Substitutions in a minibinder for the spore cortex-lytic enzyme SleB

The target is SleB, a spore cortex-lytic enzyme from an uncultured Caudovirales phage, or possibly one domain of it. The site spans a loop, a short helix and neighbouring strands, mixing hydrophobic side chains with aspartates.

Target sequence: MITLAAATCLALNIYWEARDQDDDGQRMVADVTLERLLTPGYPDTICGVVYQHRAFSWTEDGKSDKPTDIEAYLRAEIIANETLLEGCSLCSGATHYATLDALPYWASDYDVIGMWGNHIFYTERQPLRHPPKRPENF

Starting binder sequence: SPYDEMRRLFEDVEEATPEGEPHFRVFRQIYELIVSMAESGQMSEEEALAAVRRLIAAFPRAQQ

The two are predicted to dock like this:
């Protein structure tokens, strides 16, 4: 089931993680959030995934989480709603990403899928994945 | 050419990297991705070279 809370949590994540990226970069952040939801070991709600401890730094950086760029937030809302209603856009299977110049410590455990915007996207080398949940289960 | 320069940069990192370095596999994957994007026109040759230089700067090869 799609909820207002789920759509809002996803839109905020797209906004804060990727508001300066192109459409594909934003859709990839939405796709990663949805992919985590569908992966064993992650929370079983969109808001749970977004606010998971250490998942996305904007949720824990002590700063206001209120968007200041309304047009960017509205674009994020459109992508969030489409993702929750229709599923992933690019459907890469990625669960992780980082900027090109970060090369994070965990990257050696993953495989590179591609680059969208200024992020490199990664998937687990032995992915554990359930079938996509039906919309009533969001 | 930018492709020749990218290849030389990659080979320098490969030569300098201890055998079994866990991040080298991922470094190679990102390098190959960047070159592929330039070859397909998704990225200009100049952008690709800049991206390879950023990747190399992030790689912890010489910090041993």
């Amino acid at each position: 089931m799609i909820t207002l809370a789920a759509a809002t949590c996803l839109a905020l994540n797209i906004y804060w993680e990727a508001r300066d990226q192109d459409d594909d970069g934003q859709r990839m952040v939405a796709d990663v959030t949805l992919e985590r939801l569908l992966t064993p070991g992650y929370p079983d709600t969109i808001c749970g995934v977004v606010y998971q401890h250490r998942a996305f730094s904007w949720t824990e950086d002590g700063k206001s989480d209120k968007p200041t760029d309304i047009e960017a937030y509205l674009r994020a809302e459109i992508i969030a709603n489409e993702t929750l209603l229709e599923g992933c856009s690019l459907c890469s299977g990625a669960t992780h990403y980082a900027t090109l110049d970060a090369l994070p410590y965990w990257a050696s455990d993953y495989d590179v899928i591609g680059m969208w915007g200024n992020h490199i996207f990664y998937t687990e080398r032995q992915p554990l994945r359930h079938p996509p949940k039906r919309p009533e289960n969001f | 050419s930018p492709y020749d320069e990218m290849r030389r940069l990659f080979e320098d990192v490969e030569e300098a990297t201890p055998e079994g370095e866990p991040h080298f596999r991922v470094f190679r994957q990102i390098y190959e991705l960047i070159v592929s994007m330039a070859e397909s026109g998704q990225m200009s040759e100049e952008e690709a070279l800049a991206a390879v230089r950023r990747l190399i700067a992030a790689f912890p090869r010489a910090q041993q």

The binder has 64 residues and meets the site with its second and third helices. Below, every residue numbered 100 or higher belongs to the target, and all others to the binder. All structures and effects here are computed predictions, untested by experiment. Each round starts from, and is compared with, the best design so far.

Round 1 puts glutamine in place of Arg25, phenylalanine in place of Ala51 and arginine in place of Leu55. Arg25 forms a salt bridge with Asp111 and hydrogen-bonds to the backbone of Ser108 and Tyr110. Leu55 rests on Leu100, which Ala51 grazes. The predicted effect is strongly negative, so the starting design stays. Phe51 and Arg55 both gain contacts, but Gln25 holds nothing steadily, a loss that may outweigh them.

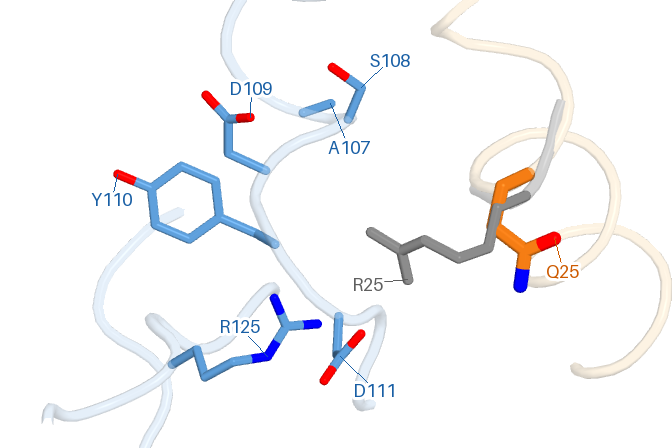
Glutamine (new, orange) in place of Arg25 (old, gray), with target residues including Ser108 and Asp111 in blue. Here and below, any dashes link polar atoms that lie close in one sampled model; the description keeps to bonds found in a majority of the models.

Round 2 tries alanine in place of Arg25, phenylalanine in place of Leu33 and histidine in place of Ala51. Arg25 pairs with Asp111, Leu33 lies against Gly114 and Met115, and Ala51 brushes Leu100. The modelled interface deteriorates sharply. No reliable binding arrangement emerges, so contacts cannot explain why.

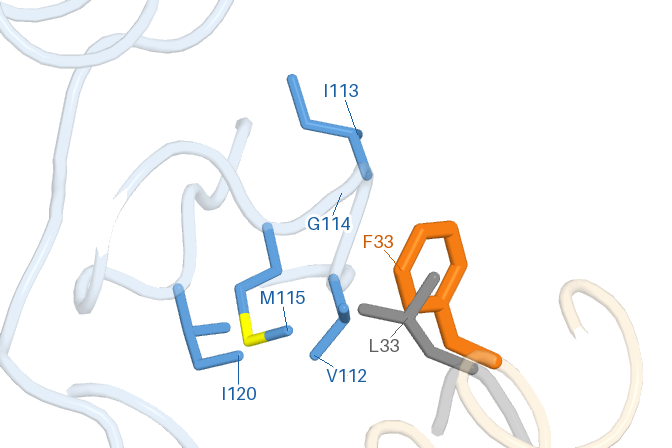
Phenylalanine in place of Leu33, near target Gly114 and Met115.

Round 3 has lysine in place of Arg25, the partner of Asp111, and asparagine in place of Gln29. Gln29 hydrogen-bonds to Asp111 and the Val112 backbone. The pair is predicted to destabilize the complex greatly. Lys25 sits near the like-charged Arg125 without a salt bridge, and Asn29 touches Val112 without hydrogen bonds. Similar chemistry is apparently not enough when side chains are shorter.

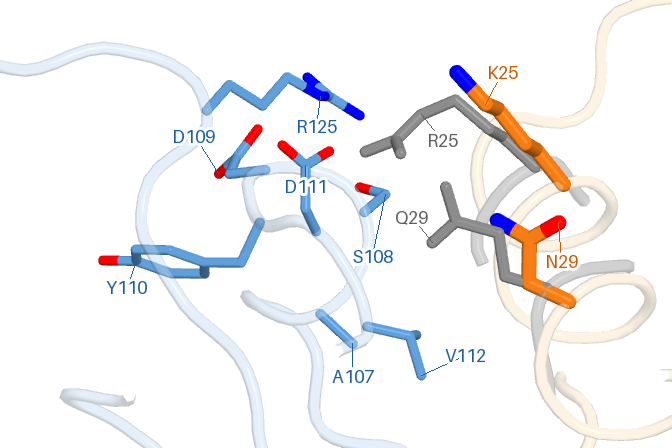
Lysine and asparagine in place of Arg25 and Gln29, near target Asp111 and Val112.

Round 4 sets aspartate in place of Arg25, which pairs with Asp111, and leucine in place of Val26, which touches Ala107. The predicted effect is very negative. Leu26 also reaches Leu103, but Asp25 has no lasting contact and Gln29 loses its hydrogen bonds. An acid probably sits poorly near Asp111.

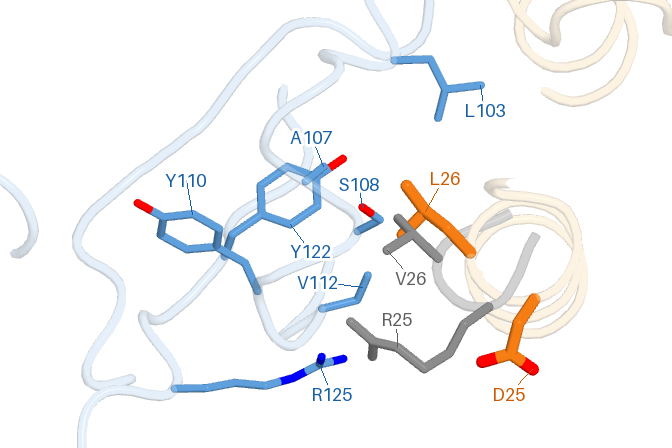
Aspartate and leucine in place of Arg25 and Val26, near target Leu103 and Ala107.

Round 5 uses leucine in place of Gln29, bonded to Asp111 and Val112, and isoleucine in place of Met37, which leans on Met115. The modelled interface deteriorates badly, leaving the binder's placement uncertain. Leucine's side chain cannot hydrogen-bond, which may contribute.

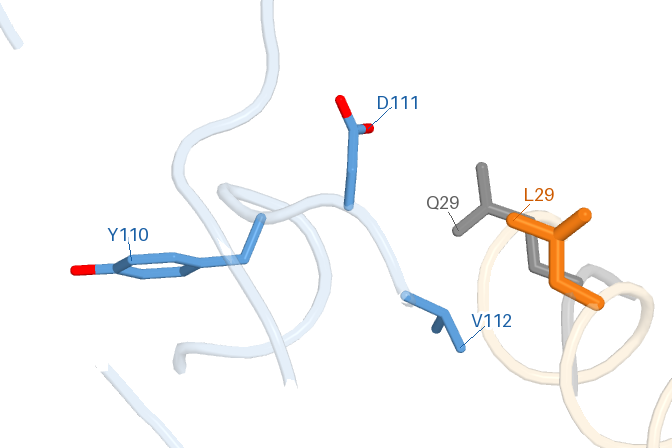
Leucine in place of Gln29, near target Asp111 and Val112.

Round 6 puts tyrosine in place of His23 and phenylalanine in place of Gln29, a partner of Asp111. His23 touches Leu103, Tyr105 and Ser108 and bonds to the backbone of Pro104 and Tyr105. This is predicted to destabilize the complex severely. Without a dependable structure, the two rings' effects cannot be separated.

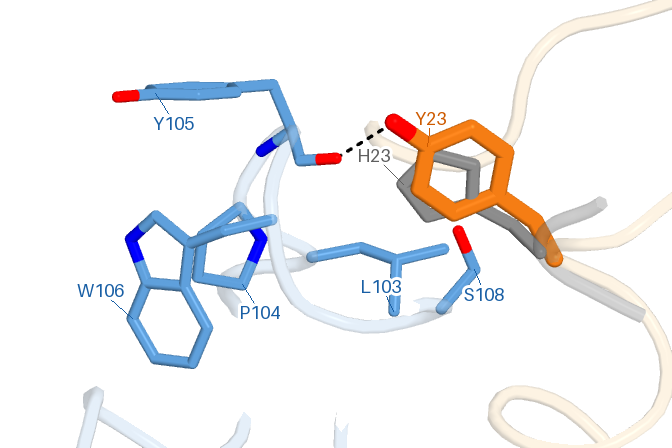
Tyrosine in place of His23, near target Pro104 and Tyr105.

Round 7 combines phenylalanine in place of Gln29, tyrosine in place of Leu33 and serine in place of Arg54. Gln29 and Leu33 contact Val112 and Met115, respectively, while Arg54 touches Leu100 and forms a salt bridge with Asp101. The predicted effect is strongly negative. No clear binding mode results, perhaps because the rings crowd the target's strand.

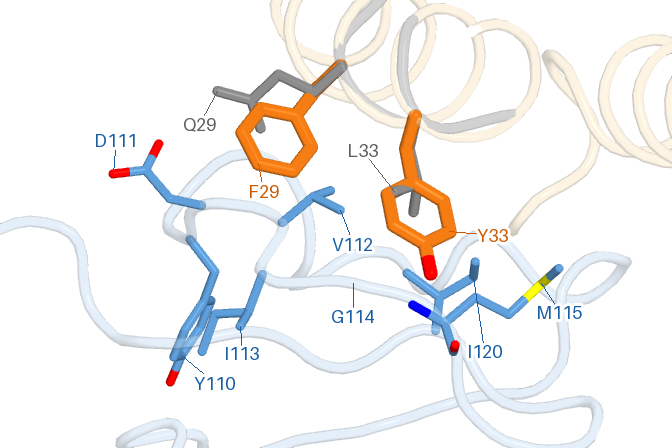
Phenylalanine and tyrosine in place of Gln29 and Leu33, overlaid on the earlier pose near target Val112 and Met115.

Round 8 tests leucine in place of Gln29, proline in place of Ile30 and arginine in place of Ala58. Gln29 bonds to Asp111, Ile30 nestles against Val112 and Ile120, and Ala58 meets Asp101. The modelled interface deteriorates greatly, with no trustworthy geometry. Proline may disrupt the second helix, compounding the loss of glutamine.

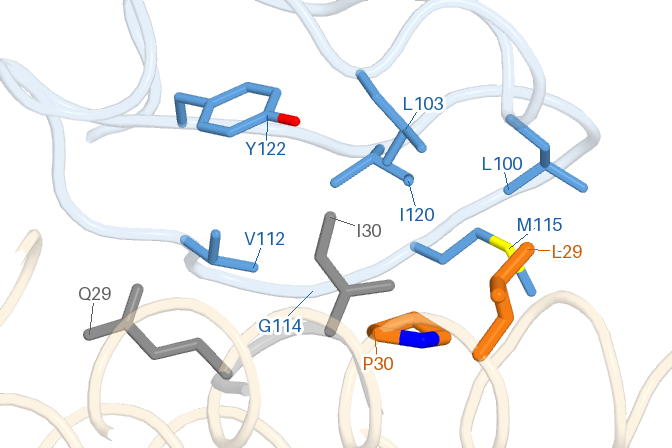
Leucine and proline in place of Gln29 and Ile30, near target Val112 and Ile120.

Round 9 has isoleucine in place of Arg54, which contacts Leu100 and pairs with Asp101, and tyrosine in place of Phe59, which rests on Leu103. The predicted effect is positive, and both substitutions carry forward. Ile54 lies against Leu100 and Asp101, and Tyr59 stays on Leu103. Arg61 gains a hydrogen bond to the Asp101 backbone, while His23 loses its bond to Pro104. Compact hydrophobic packing may compensate for the salt bridge, though neither substitution can be credited alone.

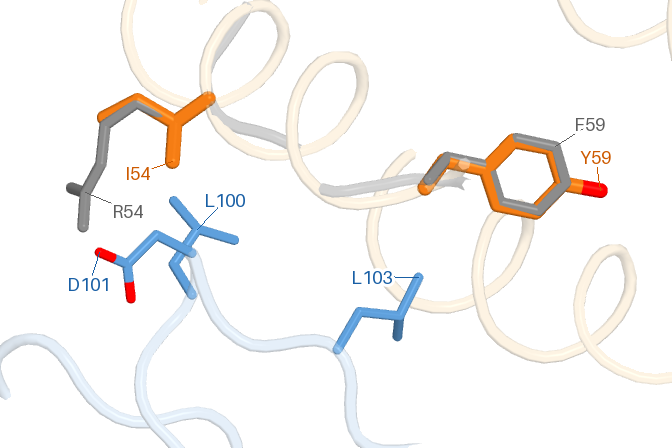
Isoleucine and tyrosine in place of Arg54 and Phe59, near target Leu100, Asp101 and Leu103.

Round 10 tries glutamine in place of Arg25, alanine in place of Val26 and valine in place of Leu55, whose respective contacts include Asp111, Ala107 and Leu100. This is predicted to destabilize the complex greatly. Ala26 and Val55 keep those contacts, but Gln25 only skims Arg125 and Gln29 loses its bond to Asp111, suggesting that the polar network is the main casualty.

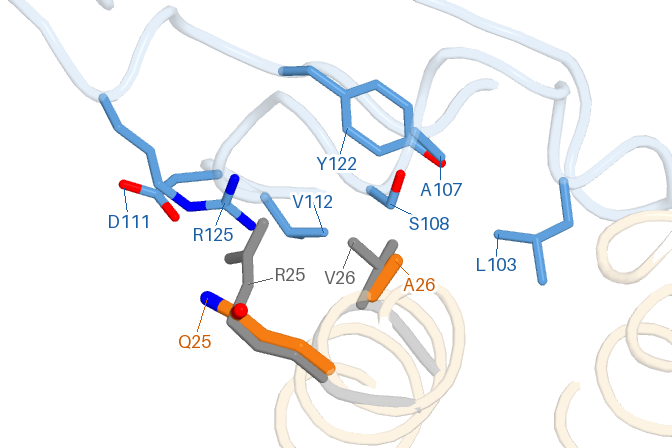
Glutamine and alanine in place of Arg25 and Val26, near target Ala107 and Asp111.

Round 11 puts lysine in place of Ile30, glycine in place of Leu33 and arginine in place of Leu55. Between them, the originals cover Val112, Ile120, Gly114, Met115 and Leu100. The modelled interface deteriorates steeply, and the binder finds no convincing position, plausibly because so much hydrophobic surface is gone.

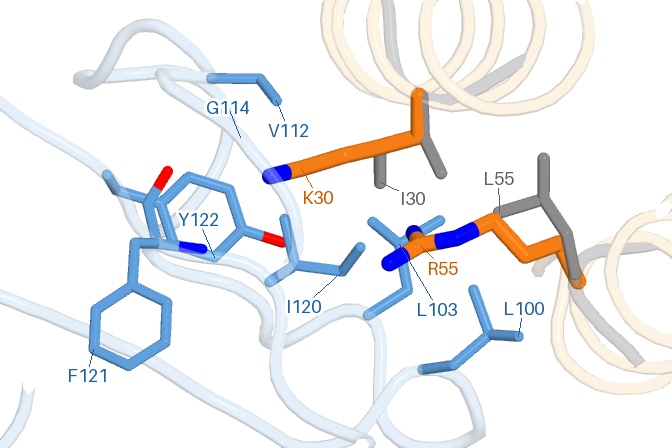
Lysine and arginine in place of Ile30 and Leu55, overlaid on the earlier pose near target Leu100 and Ile120.

Round 12 uses arginine in place of Gln29, bonded to Asp111 and Val112, and leucine in place of Met37, which contacts Met115. The predicted effect is large and negative. Arg29 keeps the Val112 bond but not the one to Asp111, and Leu37 hardly reaches Met115. Either loss could matter.

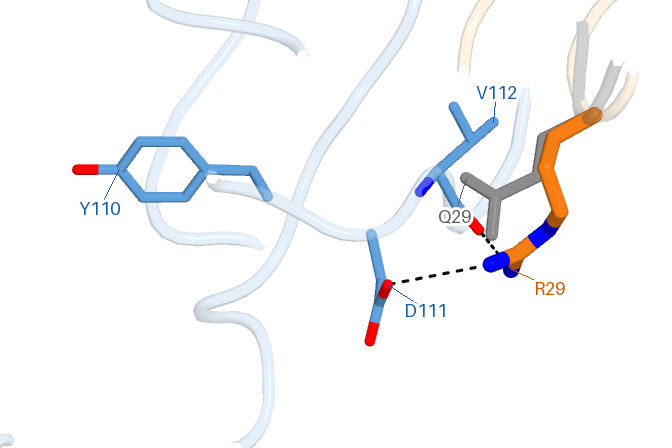
Arginine in place of Gln29, near target Asp111 and Val112.

Round 13 sets proline in place of Arg25, tryptophan in place of Ile34 and isoleucine in place of Ala51. Arg25 pairs with Asp111, while the others graze Leu100. The set is predicted to destabilize the complex severely, and no reliable arrangement appears. Proline cannot supply arginine's bonds and may distort the helix.

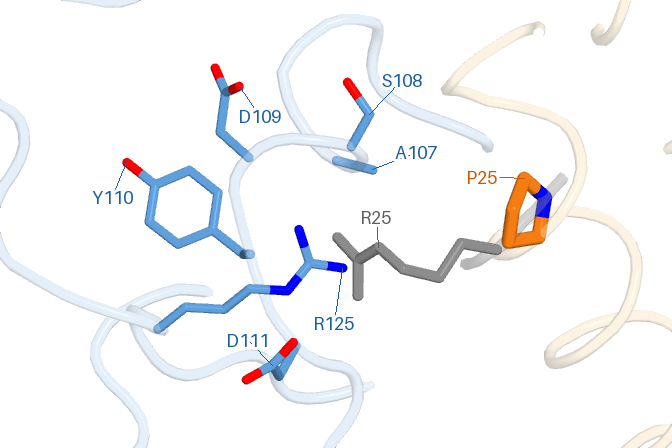
Proline in place of Arg25, near target Ser108 and Asp111.

Round 14 tests valine in place of Leu33, alanine in place of Met43 and glutamine in place of Arg61. Leu33 covers Gly114 and Met115, Met43 brushes Met115 from a loop, and Arg61 bonds to the Asp101 backbone. The predicted effect is about neutral, and the substitutions are not kept. Val33 preserves the packing, Ala43 and Gln61 lack steady contacts, and His23 regains its Pro104 bond. The Arg61 bond seems dispensable here.

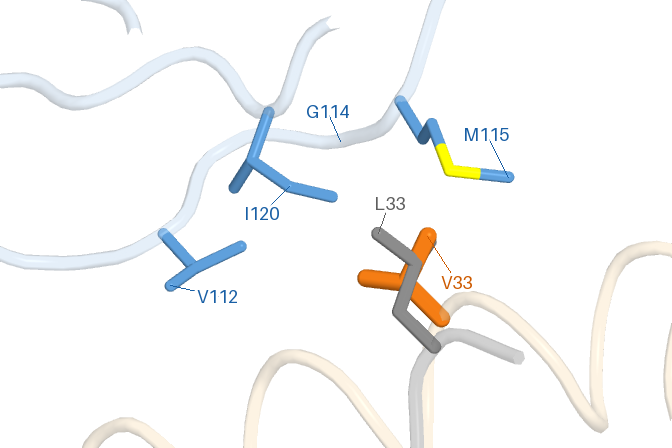
Valine in place of Leu33, near target Gly114 and Met115.

Round 15 combines alanine in place of Val26, tyrosine in place of Gln29 and glycine in place of Ala58, whose respective contacts include Ala107, Asp111 and Asp101. The modelled interface deteriorates sharply, leaving no credible contacts to inspect. Losing glutamine's bonds is one possible cause, and glycine loosening the third helix is another.

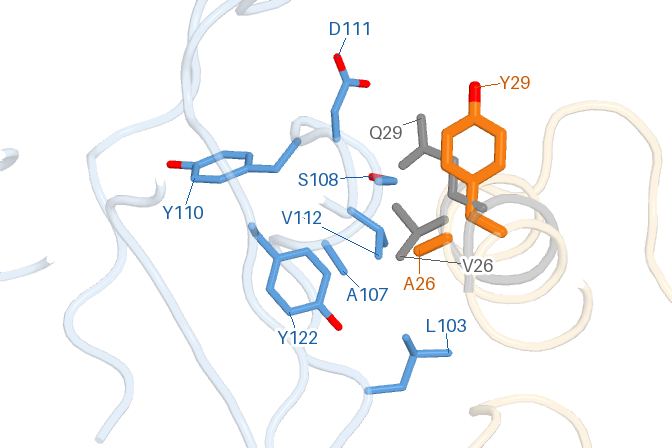
Alanine and tyrosine in place of Val26 and Gln29, near target Ala107 and Asp111.

Round 16 has tyrosine in place of His23, which contacts Tyr105 and Ser108, and tryptophan in place of Ala51, at the edge of Leu100. The predicted effect is strongly negative. The rings may be too bulky, but the structure is too uncertain to tell.

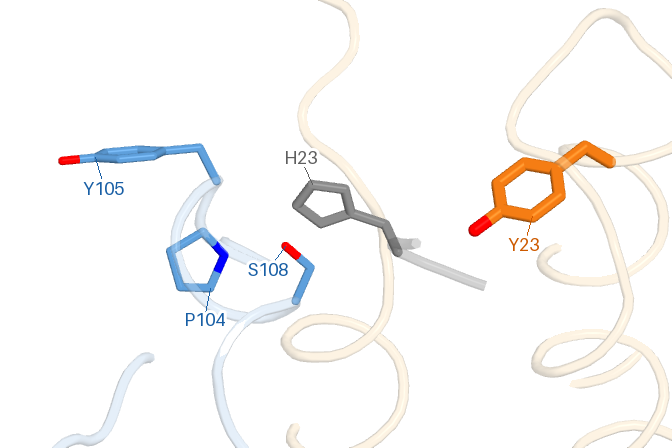
Tyrosine in place of His23, overlaid on the earlier pose near target Tyr105 and Ser108.

Round 17 puts tyrosine in place of Leu33, isoleucine in place of Ala58 and tyrosine in place of Ala62, whose respective contacts include Met115, Asp101 and Leu103. This is predicted to destabilize the complex greatly, with no settled binding mode. Every side chain grows, so crowding is plausible.

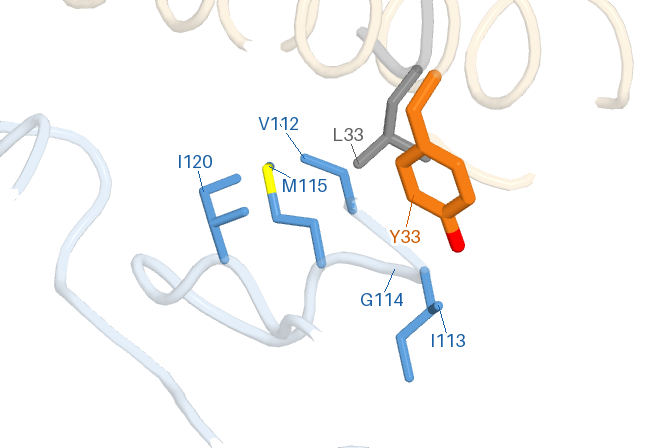
Tyrosine in place of Leu33, near target Gly114 and Met115.

Round 18 tries glutamine in place of Arg25, lysine in place of Gln29 and histidine in place of Ala58. Arg25 and Gln29 both engage Asp111, and Ala58 touches Asp101. The modelled interface deteriorates badly. His58 still meets Asp101, but Gln25 disengages, Lys29 scarcely reaches Asp111 and Val112, and Ile30 leaves Val112. A weakened hold on this strand is the likely reason.

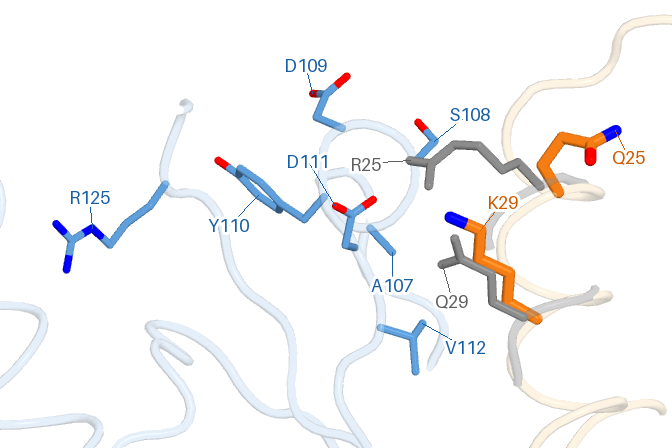
Glutamine and lysine in place of Arg25 and Gln29, near target Asp111 and Val112.

Round 19 uses leucine in place of His23, leucine in place of Tyr31 and alanine in place of Pro60. His23 touches Tyr105 and Ser108 and bonds to the Tyr105 backbone, while the others have no steady target contact. The modelled interface improves, and all three are kept. Leu23 touches only Ser108 and Ala62 leaves Leu103, so contacts do not explain the gain. Leucine and alanine favor helices and may steady the binder's fold.

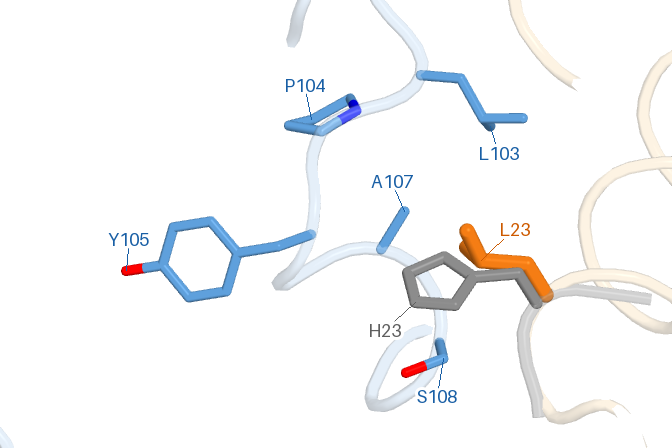
Leucine in place of His23, near target Tyr105 and Ser108.

The best design overall carries Leu23, Leu31, Ile54, Tyr59 and Ala60. Together they are predicted to stabilize the complex greatly relative to the start, and the interface is modelled with confidence.

Final binder sequence: SPYDEMRRLFEDVEEATPEGEPLFRVFRQILELIVSMAESGQMSEEEALAAVRILIAAYARAQQ

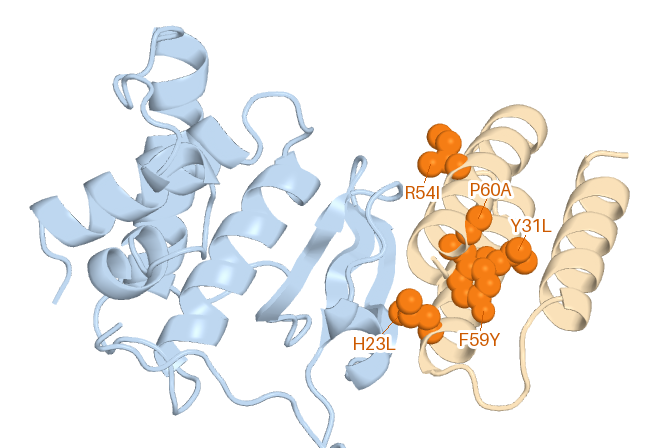
The final complex, with the target pale blue, the binder pale orange and side chains that differ from the start as orange spheres.

For this target, the predictions favor a polar anchor on the binder's second helix: Arg25 and Gln29, both reaching Asp111 and the nearby backbone. Every variant altering either fares far worse, although none changes one alone. Around them, the favored side chains are hydrophobic and nonaromatic: Val26 against Ala107 and Tyr122, Ile30 against Val112 and Ile120, leucine or perhaps valine at position 33 over Gly114 and Met115, and Met37 on Met115. Position 23 can take leucine and forgo its hydrogen bonds.

On the third helix, the models favor covering the target's loop from Leu100 to Leu103 with aliphatic Ile54 and Leu55, small Ala58 and aromatic Tyr59, and a salt bridge to Asp101 appears unnecessary. Judging from combined substitutions, the things to avoid are aromatic rings at positions 29 and 33, tyrosine at 23, larger residues at 51 and 58, charges at 30 and 55, and proline within the second helix.